Mutating a minibinder against a regulator of nucleoside diphosphate kinase

The target is the regulator of nucleoside diphosphate kinase from Chitinophagaceae.

Target sequence: MKELILLKEDVQLLSSYIKGSGHLNLFDQKNADKLKEELNKGTVLNKEEFPTDVIRLNSTVTIQDNRTGKVIELMLVLPEKAAINDGKVSILAPIGTALLGYRKGQLVTWKMPAGEKLYKVMDVVNEGFA

Starting binder: PSLIEKFIEIVRESPNYEVAFEKLEEELSKLTQEEIQKLFKALQEYLDELYEEAEEGDEEAEELIEIVYFLLEIIFYFLIENFLSLDNQ

A model of the two together, with the target as the first chain:
Amino acid sequence: MKELILLKEDVQLLSSYIKGSGHLNLFDQKNADKLKEELNKGTVLNKEEFPTDVIRLNSTVTIQDNRTGKVIELMLVLPEKAAINDGKVSILAPIGTALLGYRKGQLVTWKMPAGEKLYKVMDVVNEGFA
Amino acid sequence: PSLIEKFIEIVRESPNYEVAFEKLEEELSKLTQEEIQKLFKALQEYLDELYEEAEEGDEEAEELIEIVYFLLEIIFYFLIENFLSLDNQ
Repeated sequence: MKELILLKEDVQLLSSYIKGSGHLNLFDQKNADKLKEELNKGTVLNKEEFPTDVIRLNSTVTIQDNRTGKVIELMLVLPEKAAINDGKVSILAPIGTALLGYRKGQLVTWKMPAGEKLYKVMDVVNEGFA
Repeated sequence: PSLIEKFIEIVRESPNYEVAFEKLEEELSKLTQEEIQKLFKALQEYLDELYEEAEEGDEEAEELIEIVYFLLEIIFYFLIENFLSLDNQ
């Protein structure tokens, strides 16, 4: 399995966001702590090295539930921009934390007490990368 | 009893998390997306209250925190699978 790939600017932004997170509710704070651990494990790349098919902040991601075949489209955003009716999911949500740093073609596991949910990354759209 | 109380009892009465998950999905399927989102927000607020009570030594609050966190994860999963699926949009 491939190590997480992270954009330097995103690591800086998210680390600062998490550090200044005294305004987060407990559910988001607990998820933020988990994200902090994941940010420390990834390979950090600059913009010129960053692959265009890697999930990052503000990516539009298409995933497929490996068991059911359901295809889900979502955009990973900061919590204050989350709007599930618009397909915008907080990067601090469990699925957001699970997806960050993965790339098209990879399998991502969301571990839940009731069992693991496995998703395949079908597509990643990153605006502004040339 | 409130919907939150009903969901908590489903977890408590179930022999394991897999059975609880199945029963919770069945109950969630009876609700609209708007109702589920309101429930999610209410549970987030409840979790904050429970944490404050647990810091003051409330043992029941300590036990409920794990249950409510599980409920929040299941509800969020349900929202993603059933309302962000391209087949259901």

All structures and binding changes here are computed predictions for each variant, not measurements.

Step 1. The reference, meaning the best design so far, is the starting binder. Would its Tyr51→Glu variant be a stronger or a weaker candidate for binding the target?

Prediction: Neither; it seems equivalent, and the reference stands. In the binder's third helix, both tyrosine and glutamate rest against target Leu26, so this contact apparently needs no aromatic ring.

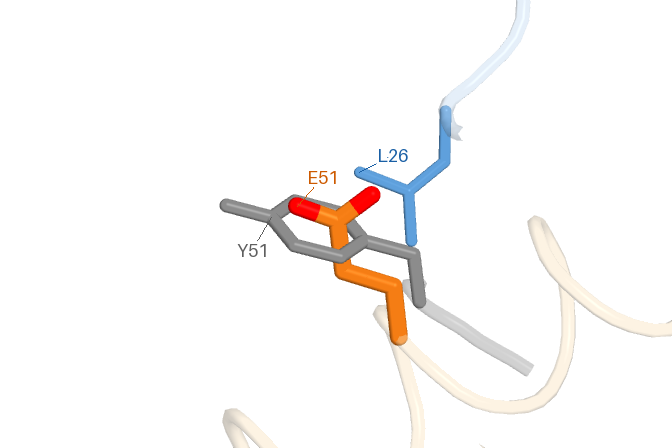
Tyr51→Glu beside target Leu26, with the old side chain gray, the new one orange and target residues blue. Dashes in these pictures mark polar contacts in a single prediction; a bond that most other predictions lack is treated as absent in the text.

Step 2. Is binding impaired by Tyr17→Ser, Glu18→Phe, Phe21→Trp and Ser85→Gln together?

Prediction: Yes, it is expected to suffer, so none is kept. In the second helix, Ser17 gives up target Pro113, Phe18 only grazes target Ala114, and Trp21 adds target Met112. Gln85 meets target Lys70, whose hydrogen bond with binder Asn82 disappears. No single mutation can be blamed.

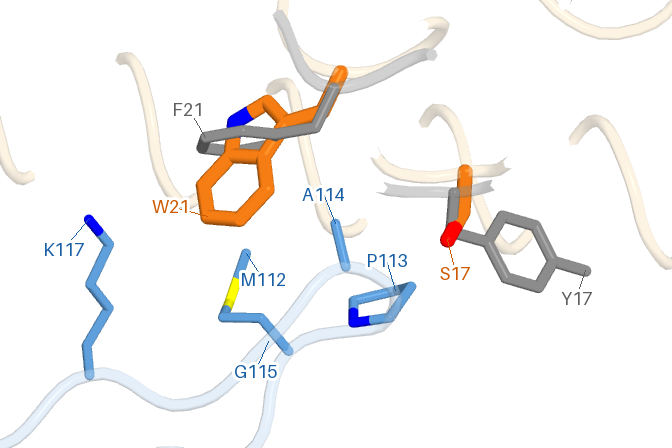
Phe21→Trp and Tyr17→Ser near target Met112, Pro113, Ala114 and Lys117.

Step 3. Can I order Phe76→Ser without worrying about losing binding?

Prediction: Yes, binding should improve, and this variant becomes the reference. Phenylalanine, in the fourth helix, packs against target Val89 and Ala93, whereas serine touches target Pro94. Giving up hydrophobic contact usually costs something, but the ring may be too bulky to let this helix settle.

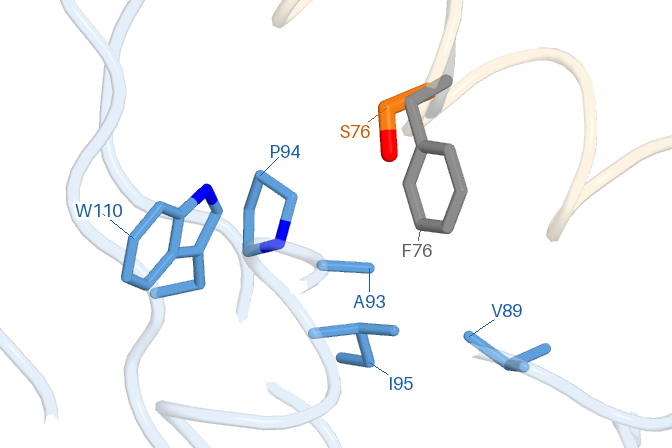
Phe76→Ser among target Val89, Ala93, Pro94, Ile95 and Trp110.

Step 4. Do Gln37→Ser, Tyr69→Arg, Glu73→Asp and Leu79→Met confer improved recognition of the target?

Prediction: No, modelled recognition worsens sharply, and all are discarded. Arg69 loses tyrosine's contact with target Phe27 and hydrogen bond to the target Leu26 backbone, and brings positive charge near target Lys30. The shorter Asp73 only brushes target Met112. Ser37 loses a faint contact with target Ile84, which Met79 still covers. Charge repulsion plausibly contributes, though it is not tested alone.

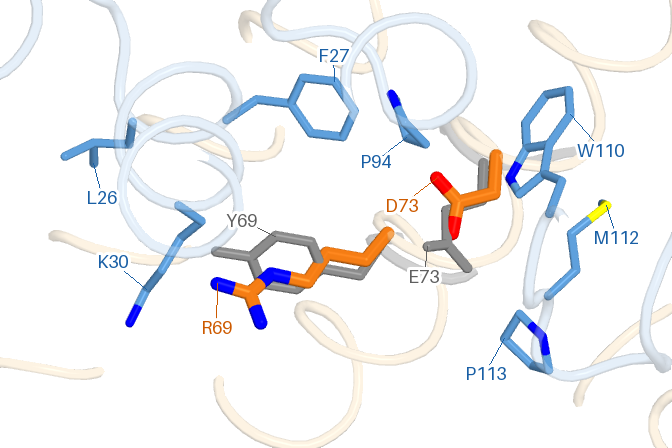
Glu73→Asp and Tyr69→Arg near target Phe27, Lys30, Trp110 and Met112.

Step 5. Would Tyr17→Asp with Ile80→Val make a stronger or a weaker candidate?

Prediction: Neither; the pair seems equivalent and is set aside. Asp17 keeps target Ala114 but releases target Pro113, which binder Glu73 picks up. Valine reaches target Ile72 and Ile95 as isoleucine does, suggesting that either branched hydrophobic side chain suits this spot.

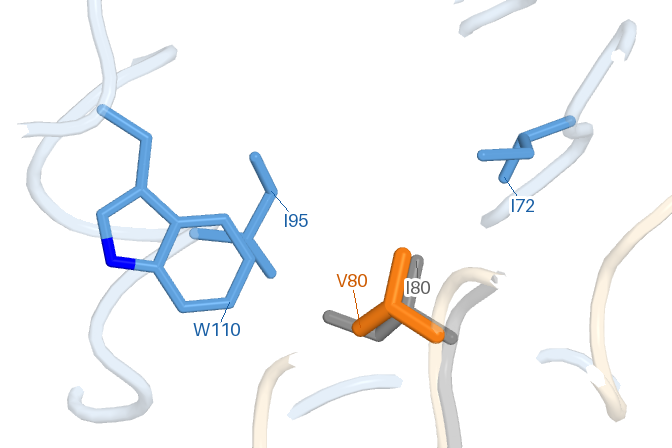
Ile80→Val near target Ile72, Ile95 and Trp110.

Step 6. Is binding impaired by Asn82→Tyr and Ser85→Met?

Prediction: Yes, severely in the model, so both are dropped. Asn82, late in the fourth helix, hydrogen-bonds to target Lys70; tyrosine hardly reaches that lysine, and Met85 leans on it instead. Backbone hydrogen bonds from binder Glu81 to target Lys70 and binder Leu84 to target Glu73 also vanish. The larger residues may pry the binder off this strand.

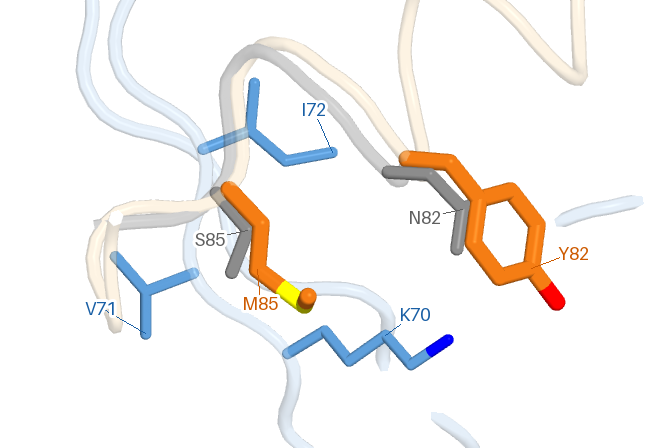
Ser85→Met and Asn82→Tyr beside target Lys70, Val71 and Ile72.

Step 7. Can I order Leu72→Phe without risking binding?

Prediction: No, binding likely drops, so leucine stays. Both side chains meet target Phe27 from the fourth helix, but binder Asp48 loses its hydrogen bond to the target Leu26 backbone, and binder Ser76 leaves target Pro94. The ring probably crowds its neighbors out of position.

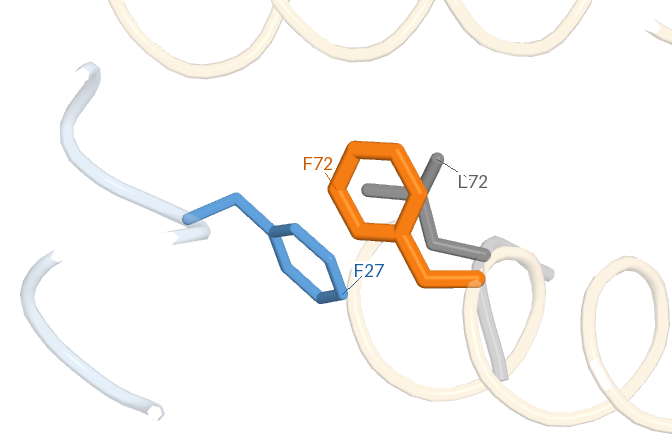
Leu72→Phe against target Phe27.

Step 8. Does Gln37→Leu confer improved recognition of the target?

Prediction: No; computed recognition is unaffected, and the reference stands. Either residue merely skims target Ile84 from the third helix, presumably too lightly for added hydrophobicity to help.

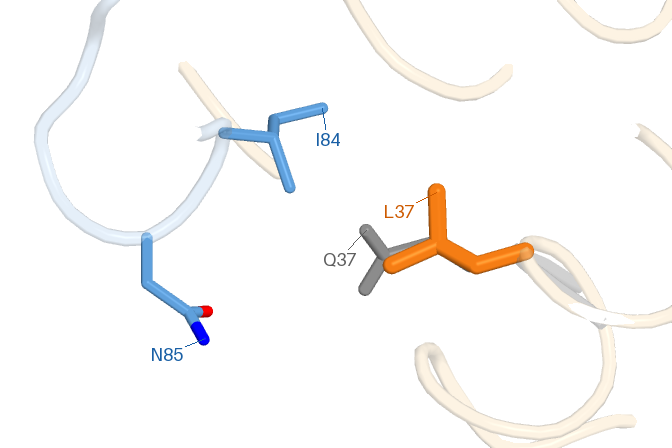
Gln37→Leu near target Ile84 and Asn85.

Step 9. Would Tyr69→Asn, Phe70→Ile, Ser76→Ile and Leu84→Lys make a stronger or a weaker candidate?

Prediction: Much weaker, it seems, and none is kept. Asn69 largely withdraws from target Phe27 and Lys30. Lys84 loses leucine's packing against target Ile84 and its backbone hydrogen bond with target Glu73. Ile70 retains target Pro113, while Ile76 trades target Pro94 for Phe27 and Trp110. Polar replacements at two hydrophobic contacts may explain the loss, although renewed bulk at 76 could contribute.

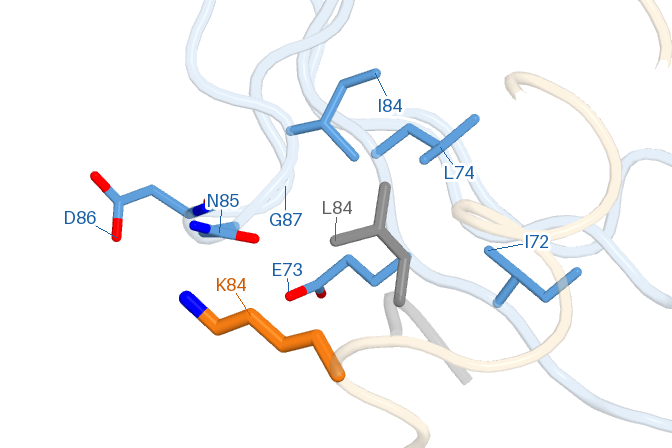
Leu84→Lys near target Glu73, Ile84, Asp86 and Gly87.

Step 10. Is binding impaired by Glu52→Ala?

Prediction: No, it appears preserved, and the reference is unchanged. Neither side chain at this third-helix position makes lasting contact with the target.

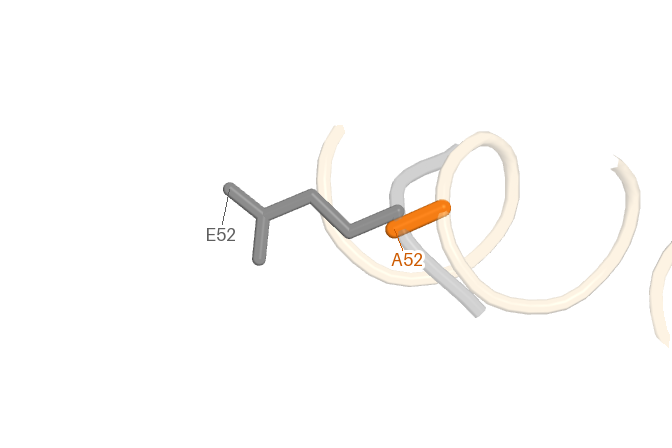
Glu52→Ala, with no target residue near enough to draw.

Step 11. Can I order Leu47→Gly with Leu86→Pro without fear of losing binding?

Prediction: Yes, binding should hold steady, though the pair is not adopted. Gly47 gives up most of leucine's contact with target Leu26 and Phe27. In the binder's tail, Pro86 still lies against target Val71 and Glu73, but the backbone hydrogen bond with Val71 goes, consistent with proline's missing amide hydrogen. A new salt bridge between binder Glu66 and target Lys30 may help compensate.

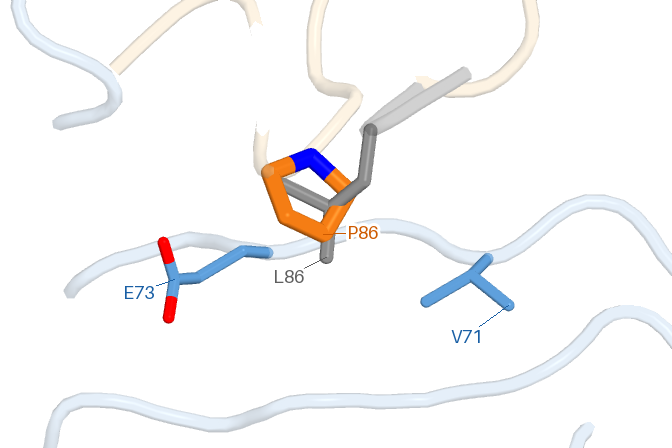
Leu86→Pro beside target Val71 and Glu73.

Step 12. Do Phe21→Asp and Leu86→Ile confer improved recognition?

Prediction: No; modelled recognition is about the same, so the reference stands. Asp21 replaces aromatic packing against target Lys117 with a salt bridge, perhaps an even trade. Ile86 preserves leucine's contacts, including the backbone hydrogen bond with target Val71.

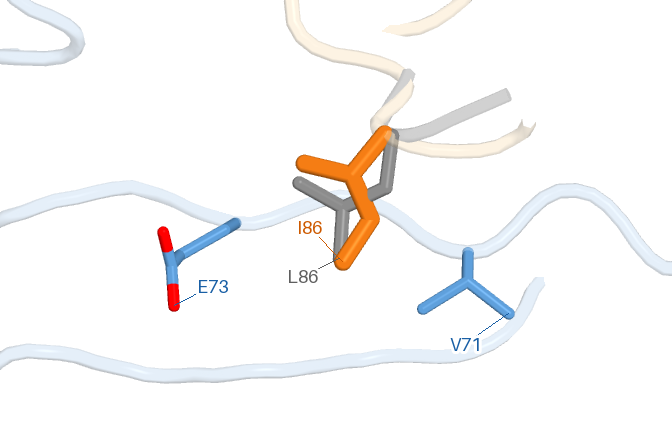
Leu86→Ile beside target Val71 and Glu73.

Step 13. Would Asp48→Asn with Glu73→Tyr be a stronger or a weaker candidate?

Prediction: Weaker, it seems, and both are dropped. Where glutamate rests on target Met112, Tyr73 also covers target Pro94, Trp110 and Pro113 and hydrogen-bonds to Trp110. However, Asn48 loses the hydrogen bond to the target Leu26 backbone, and binder Ser76 and Leu79 leave target Pro94 and Ile84. Either the lost charge or the added bulk could be responsible.

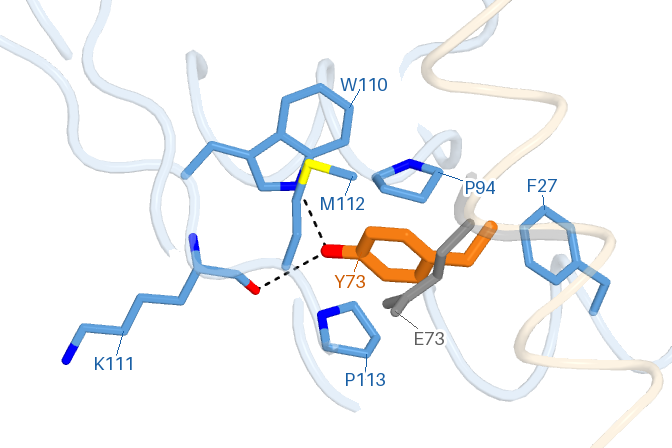
Glu73→Tyr among target Pro94, Trp110, Met112 and Pro113.

Step 14. Is binding impaired by Glu73→Arg and Leu79→Ala?

Prediction: Yes, a large loss is expected, so neither is kept. Arg73 exchanges packing against target Met112 for a hydrogen bond to the target Lys111 backbone, and Ala79 scarcely reaches target Ile84. The new bond seems a poor substitute for packing at both places.

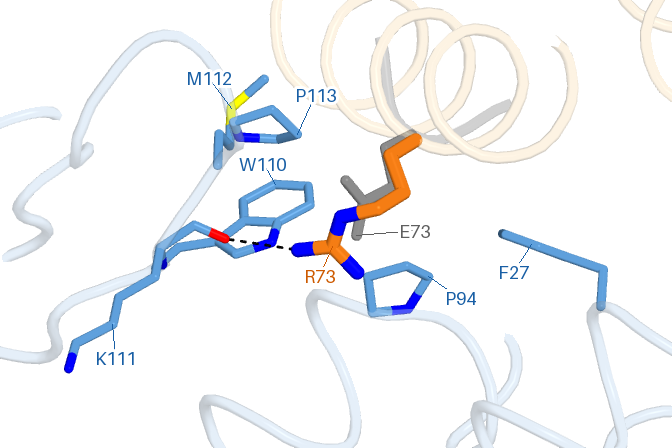
Glu73→Arg near target Trp110, Lys111 and Met112.

Step 15. Can I order Tyr17→Asp, Val68→Ser, Tyr77→Phe and Leu86→Pro without worrying about binding?

Prediction: Yes, binding should improve, and all four enter the reference. Phe77, in the fourth helix, adds target Trp110 to tyrosine's contacts with target Met112 and Lys117. As before, Asp17 cedes target Pro113 to binder Glu73, and Pro86 forgoes a backbone hydrogen bond. Position 68 stays clear of the target. Removing the hydroxyl may seat ring 77 better, but no variant isolates that change.

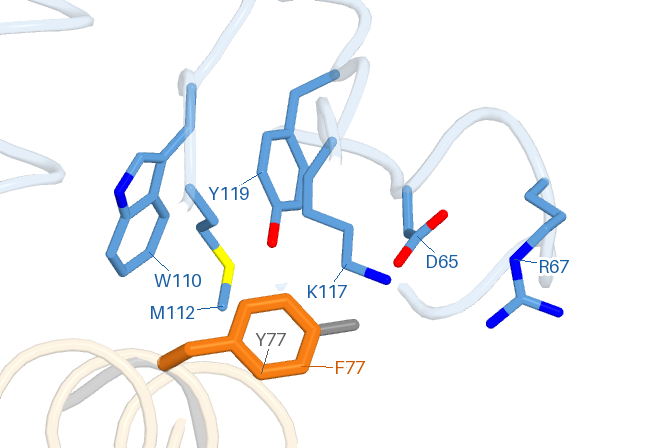
Tyr77→Phe near target Trp110, Met112, Lys117 and Tyr119.

Step 16. Does Glu81→Val confer improved recognition of the target?

Prediction: No, computed recognition worsens, so glutamate stays. Valine removes a negative charge close to target Asp65 and settles against target Lys70 and Ile72. Yet the hydrogen bond to target Tyr119 goes, as do binder Glu73's contacts with target Pro94 and Trp110. Those interactions apparently outweigh the repulsion.

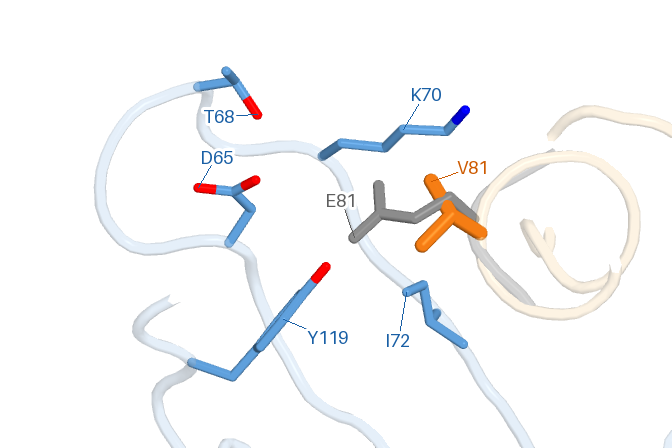
Glu81→Val among target Asp65, Lys70, Ile72 and Tyr119.

Step 17. Would the Phe77→Met variant be a stronger or a weaker candidate?

Prediction: Weaker, it seems, so phenylalanine stays. Methionine touches the same target residues, Trp110, Met112 and Lys117, but binder Ile80 leaves target Val89 and binder Asn82 loses its hydrogen bond to target Lys70. A rigid ring may brace the helix better than a flexible chain.

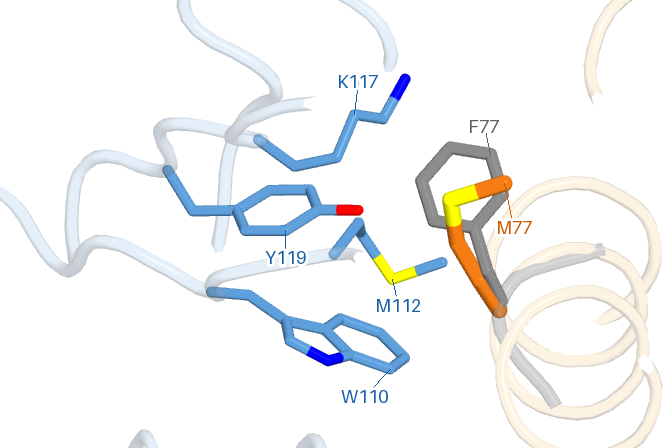
Phe77→Met near target Trp110, Met112 and Lys117.

Step 18. Is binding impaired by Glu34→Asp?

Prediction: No, it should be preserved, and the reference stands. The mutation keeps the charge at a third-helix position where neither residue engages the target.

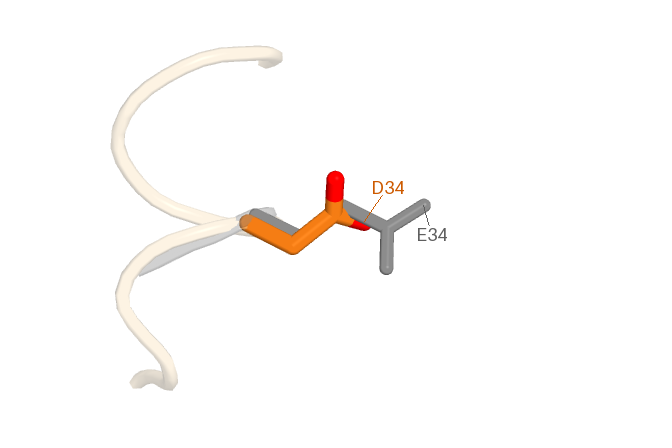
Glu34→Asp, with no target residue within drawing range.

Step 19. Can I order Gln44→Ala with Glu59→Lys without losing binding?

Prediction: Yes, binding should improve, and both join the reference. Ala44, in the third helix, loses most of glutamine's contact with target Asn25, and binder Leu47 leaves target Phe27. Position 59 touches the target neither before nor after. The contacts do not explain this gain.

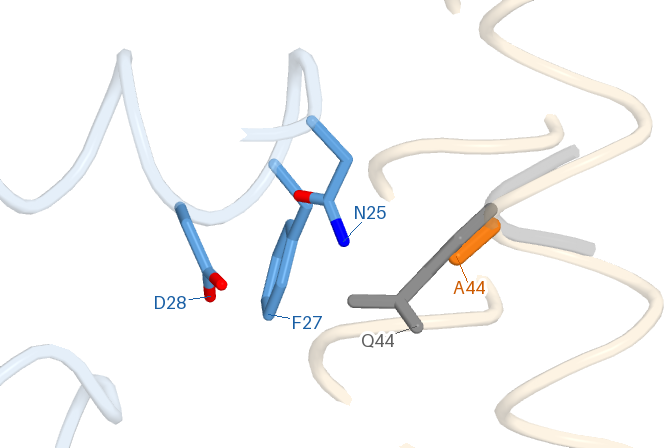
Gln44→Ala near target Asn25, Phe27 and Asp28.

This reference is the best design overall, with a confidently modelled interface and much better predicted binding than the start. It carries Tyr17→Asp, Gln44→Ala, Glu59→Lys, Val68→Ser, Phe76→Ser, Tyr77→Phe and Leu86→Pro.

Final binder: PSLIEKFIEIVRESPNDEVAFEKLEEELSKLTQEEIQKLFKALAEYLDELYEEAEEGDKEAEELIEISYFLLEIISFFLIENFLSPDNQ

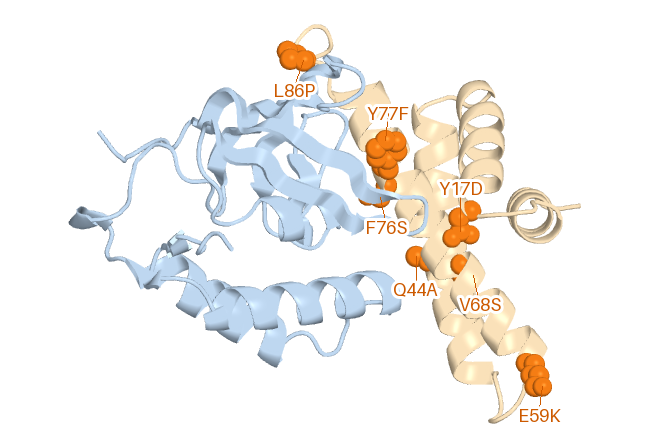
The final complex, with the target pale blue, the binder pale orange and side chains that differ from the start as orange spheres.

The predictions favor an interface carried mainly by the binder's fourth helix. Single mutations support small serine at 76 beside target Pro94, leucine at 72 against target Phe27, phenylalanine at 77 against target Trp110 and Met112, and glutamate at 81 bonding to target Tyr119.

Combined mutations give less certain support for keeping Tyr69 and Asp48 at the target's Leu26 helix, Glu73 near target Trp110, Leu79 and Leu84 against target Ile84, a branched hydrophobic residue at 80, and Asn82 bonding to target Lys70. Binder positions 17, 34, 37, 51, 52 and 86 appear tolerant.

The predictions discourage phenylalanine at 72 or 76, methionine at 77 and valine at 81, and, more tentatively, positive charge at 69, 73 or 84 and bulk at 82 and 85. This target appears to reward side chains sized to let the whole helix lie against it.